# Editing a nanobody against a T5 Orf172 domain protein

The target is the bacteriophage T5 Orf172 DNA-binding domain-containing protein from Colwelliaceae.

Target sequence: MRLKNSRLVNPLDNFSFGNVYIMTHSIFSNVIRIGCTSSNTEEYAKSLSKKSPGHYQLFFSLACENPCKVKKQIRQYFDAKKYVNEFYKVSPEIARNLLKREVLKIPVLSVH

Starting nanobody, numbered sequentially along the chain: ELQLVESGGGLVQAGGSLTVSCAASGFTSRIRIMGWSRQAPGKERELVAMIGRDGNTIYADTVEGRFTISRDNAKNTLYLQMNSLKPEDTAMYYCVAEQPSSSGRPGDVDDYWGQGTQVTVSG

All structures and binding changes here are computational predictions, not measurements.

## CDR3 and CDR1 near target K51 and V84

Trial 1 makes the edit S101R in the binder's CDR3, and predicted affinity decreases sharply. The serine only grazes target K51. Arginine may bring unwelcome bulk and positive charge there, but the variant cannot be placed reliably. The starting design remains the baseline.

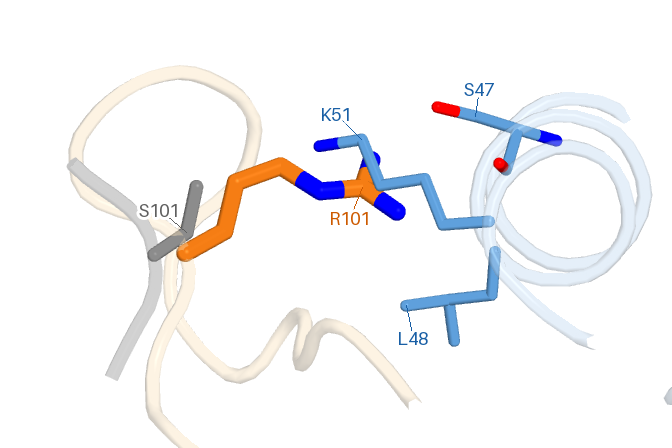
S101R overlaid on the earlier pose, with the old side chain gray, the new one orange and target S47, L48 and K51 blue. Here and below, any dashes link polar atoms that lie close in one sampled model; some don't hold up in repeat predictions, and the text doesn't count them.

Trial 2, I33Q+D111I, improves predicted binding. In CDR1, Q33 keeps the packing against target V84, N85 and F87 and adds a hydrogen bond to N85. In CDR3, I111 trades a hydrogen bond to target Y56 for packing against K51, whose long stem offers nonpolar surface. Binder V109 also gains a backbone hydrogen bond to that lysine. Either edit could be responsible, and both enter the baseline.

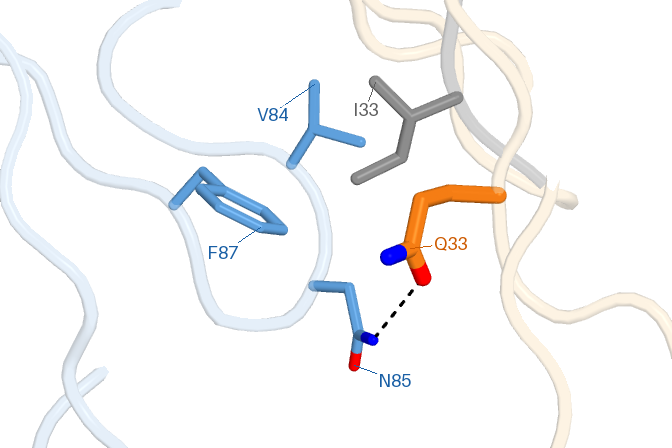
I33Q beside target V84, N85 and F87.

With Q33F+P106V in trial 3, the predicted effect is negative. Binder F33 retains target F87 but lets go of V84 and N85. In CDR3, V106 rests against target L12 and F15, giving up proline's backbone hydrogen bonding to S38. Either loss could matter.

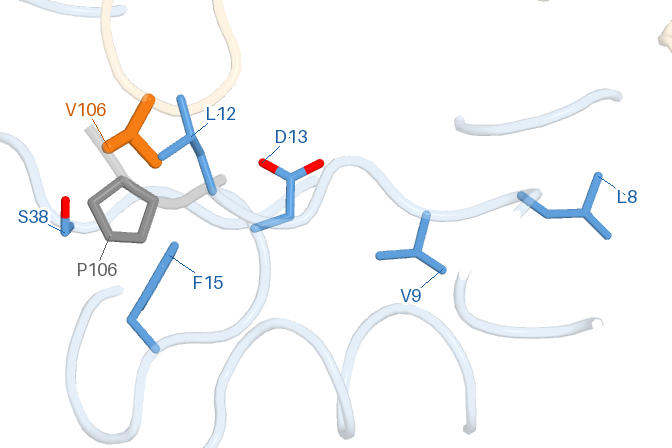
P106V near target L12, D13, F15 and S38.

Trial 4, R32G+V109G, is predicted to destabilize the complex. Removing CDR1's R32 ends a close approach to the like-charged target K71, but G109 lacks valine's backbone hydrogen bonds to target Y44 and K51. The binder shifts, and its E98 loses a salt bridge to target R33. Glycine's flexibility may make the loops harder to hold in place.

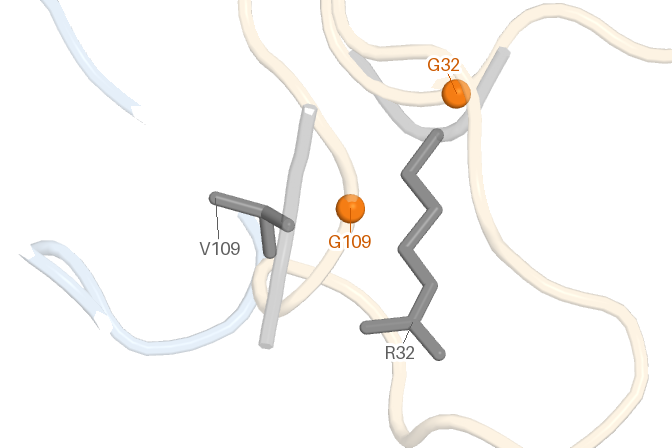
R32G and V109G, with the old binder overlaid on the new pose and no target residue close enough to draw.

In trial 5, R32L+E98V greatly reduces predicted binding. Binder L32 meets target N10, while V98 in CDR3 cannot form the salt bridge to target R33. The pose moves, and binder V109, I111 and W113 lose contacts with target K51. The missing charge pair is a plausible cause, though the edits are not separated.

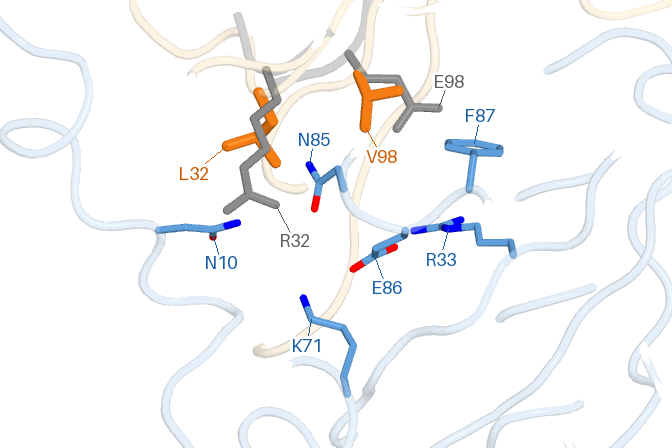
R32L and E98V among target N10, R33, K71 and F87.

Trial 6 introduces N56F+I111V, and predicted affinity decreases. F56 in CDR2 settles against target A80, but the shorter V111 only skims target K51, and binder Q33 loses its packing with target V84. Isoleucine's extra reach may be useful at 111, although F56 could also be responsible.

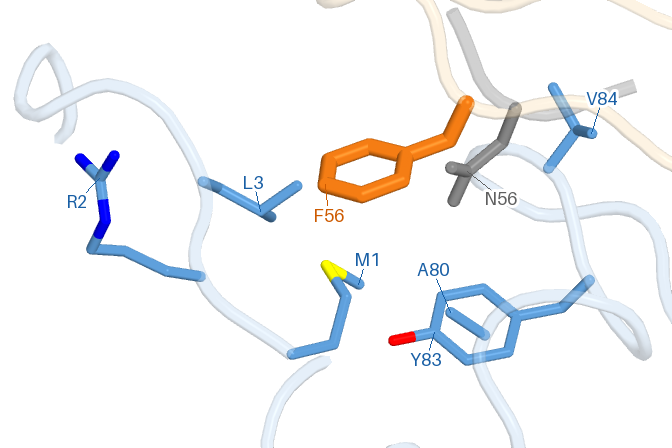
N56F near target A80, Y83 and V84.

For trial 7, P100Y, the predicted effect is negative. This CDR3 proline has no lasting target contact, whereas tyrosine lies against target L12 and D13 and hydrogen-bonds to D13. Meanwhile, binder Q33 slips off target V84. Proline may help shape the loop, a role that added contacts need not replace.

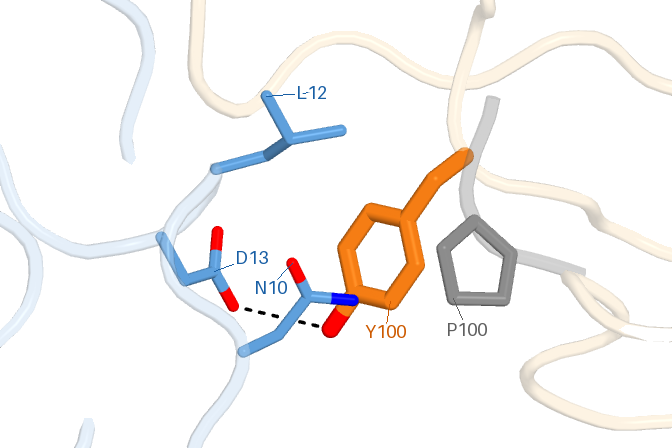
P100Y beside target N10, L12 and D13.

Trial 8, Q33V, is predicted to stabilize the complex. Valine keeps the packing against target V84 while giving up N85 and F87, and neighbouring binder R32 gains a salt bridge to target D13. A compact nonpolar side chain may let CDR1 sit more favorably. V33 joins the baseline.

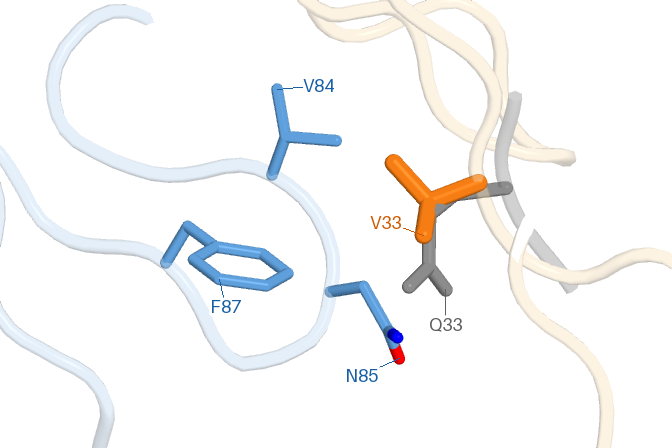
Q33V facing target V84, N85 and F87.

## CDR2 and CDR3 near target K89 and Y44

Trial 9 brings I58L+Y59N to CDR2, and predicted binding is reduced. Leucine retains target Y83, V84 and K89 but misses F87, suggesting that side-chain branching matters. N59 preserves the backbone hydrogen bond to target K89, yet the binder's framework E64 loses its salt bridge to that lysine.

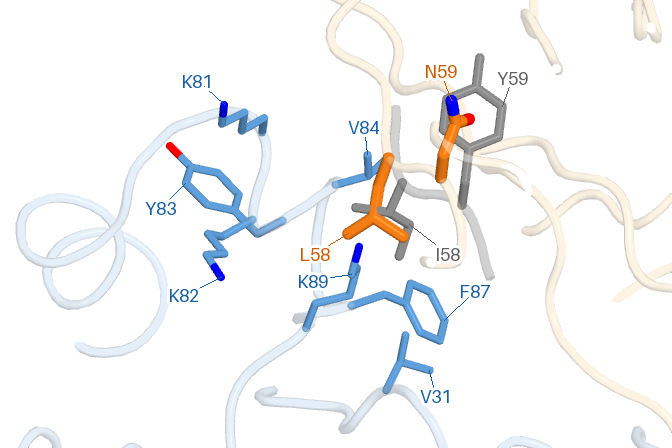
I58L and Y59N alongside target Y83, V84, F87 and K89.

G52R+V109E, in trial 10, has a strongly negative predicted effect. In CDR2, R52 reaches target N85 from a site where glycine just brushes V84. Binder E109 keeps the backbone hydrogen bond to target Y44, loses that to K51 and puts negative charge near target E86. Both crowding and repulsion are plausible.

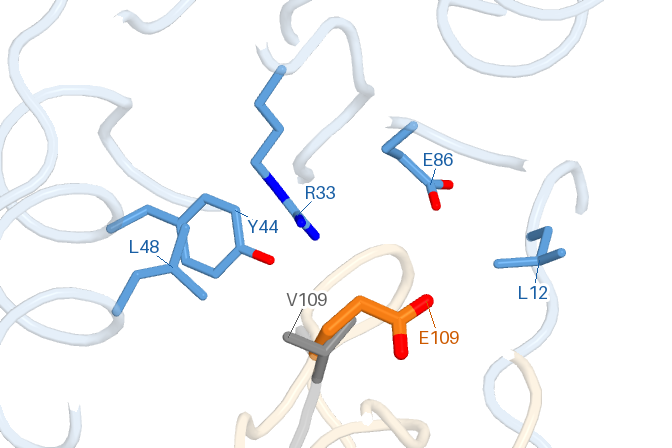
V109E among target R33, Y44, L48 and E86.

Trial 11, Y59Q+P106Y, leaves predicted binding essentially unchanged, and the baseline stays. Binder Q59 still hydrogen-bonds to target K89, and Y106 to target S38. These bonds use the binder's backbone, which may explain why different side chains are tolerated.

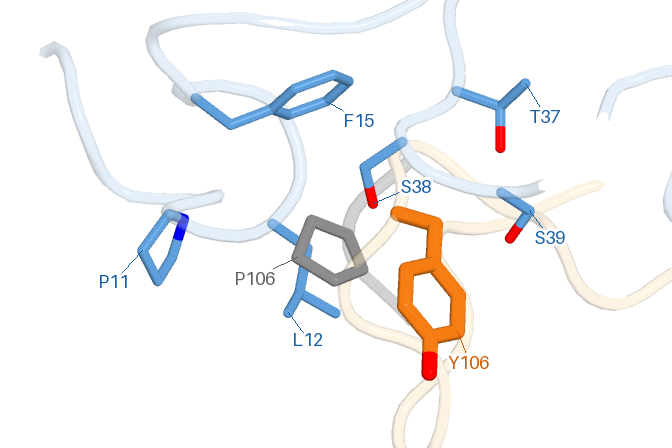
P106Y near target F15, T37, S38 and S39.

Trial 12 applies I51L+D108E, and predicted affinity increases. Binder position 51 in CDR2 remains at the fringe of target V84. In CDR3, aspartate simply leans on target Y44, whereas the longer glutamate also packs with T37 and hydrogen-bonds to T37 and S39. Binder P106 releases target S38 and, along with binder G107, engages target D13. Glutamate's reach is the likelier explanation, but it is not isolated, and both edits enter the baseline.

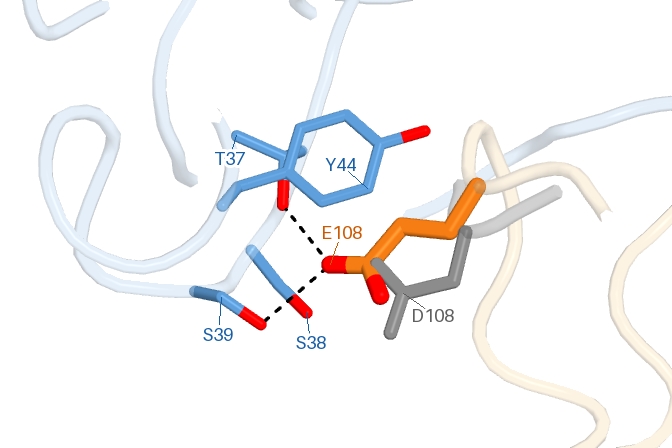
D108E beside target T37, S38, S39 and Y44.

## The acidic stretch of CDR3 and the target V84 patch

In trial 13, P106H+D110W is predicted to destabilize the complex substantially. Histidine loses proline's packing against target D13 and F15. Tryptophan lies along target K51 but cannot reproduce aspartate's salt bridge. Binder R32 and G107 also lose their bonds to target D13, so the disruption spreads beyond the edited sites.

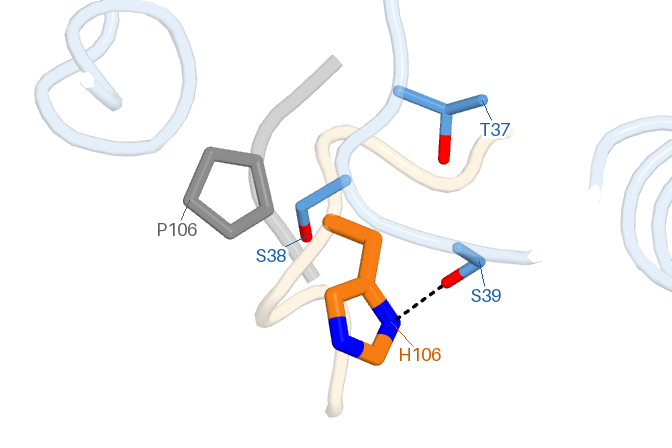
P106H near target T37, S38 and S39, with the old binder overlaid on the new pose.

Trial 14, V33I, restores the starting residue and reduces predicted binding. Isoleucine adds target F87 to valine's current contacts with V84 and N85, while binder P106 loses its packing with target D13. The local contacts do not explain the result, although it agrees with trial 8 in favoring the smaller valine.

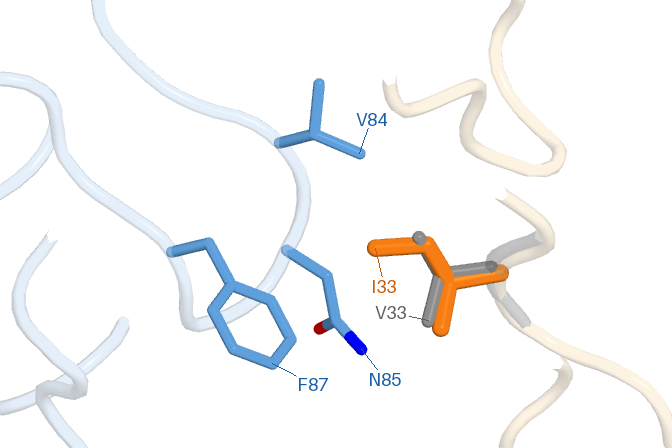
V33I next to target V84, N85 and F87.

With E108W+D110Q in trial 15, predicted affinity decreases steeply. Binder W108 keeps target S39 and Y44 and adds S47, but loses T37. Neutral Q110 gives up the salt bridge to target K51 and finds no stable partner. As in trial 13, the lost charge at 110 is a likely contributor, though it is never edited alone.

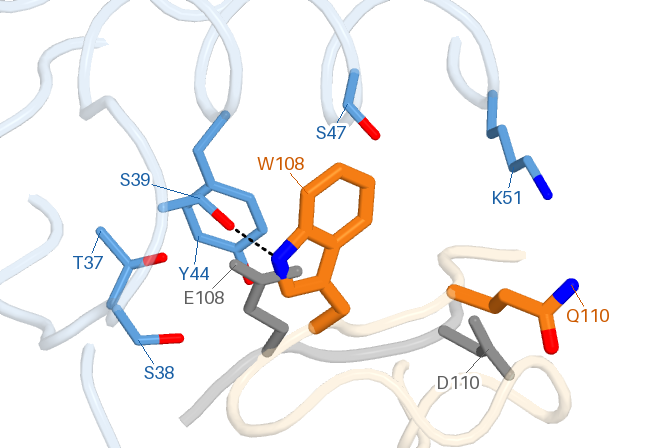
E108W and D110Q with target T37, S39, Y44, S47 and K51.

Trial 16 makes the edit G52Y, and predicted binding is greatly reduced. Glycine sits at the edge of target V84, and the tyrosine variant has no trustworthy bound arrangement. Together with G52R, this suggests little room for a large side chain, though the contacts cannot confirm it.

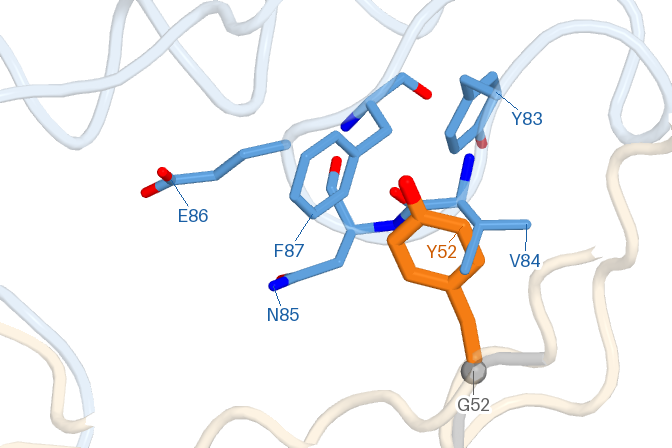
G52Y overlaid on the earlier pose, near target Y83, V84, N85 and F87.

## The whole interface

The best design carries I33V+I51L+D108E+D111I relative to the start. Its predicted binding is greatly improved, and its interface is modelled with confidence.

Final sequence: ELQLVESGGGLVQAGGSLTVSCAASGFTSRIRVMGWSRQAPGKERELVAMLGRDGNTIYADTVEGRFTISRDNAKNTLYLQMNSLKPEDTAMYYCVAEQPSSSGRPGEVDIYWGQGTQVTVSG

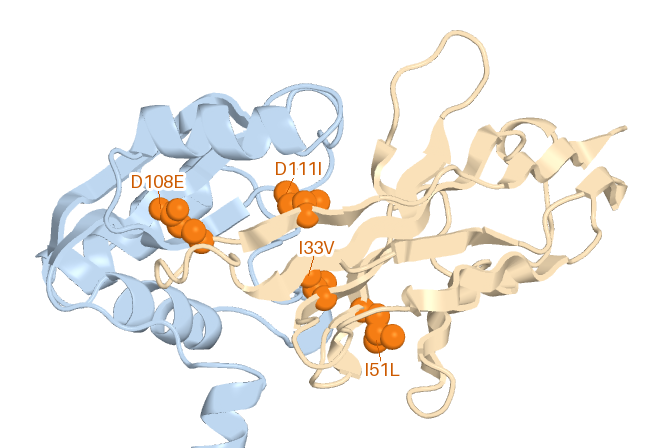
The final complex, with the target pale blue, the binder pale orange and side chains that differ from the start as orange spheres.

Around target V84 and F87, the predictions favor modest nonpolar side chains: valine at binder position 33, the best-isolated preference, alongside M50 and I58. In CDR3, they favor a long polar glutamate at 108 that reaches target T37 and S39, and isoleucine at 111 against target K51, although each arrives with a second edit. Binder V109 presents its backbone to target Y44 and K51.

The best model also pairs acids with the target's basic residues: binder E98 with target R33, D110 with K51, and D61 and E64 with K89. The binder's framework L47 and W113 cover target F28, but are untested.

The predictions disfavor large residues at binder position 52, tyrosine at 100 and arginine at 101. Paired edits also argue against glycine or glutamate at 109 and against removing the charge at 98 or 110. On this target, side-chain fit and matched charges appear to matter more than added bulk.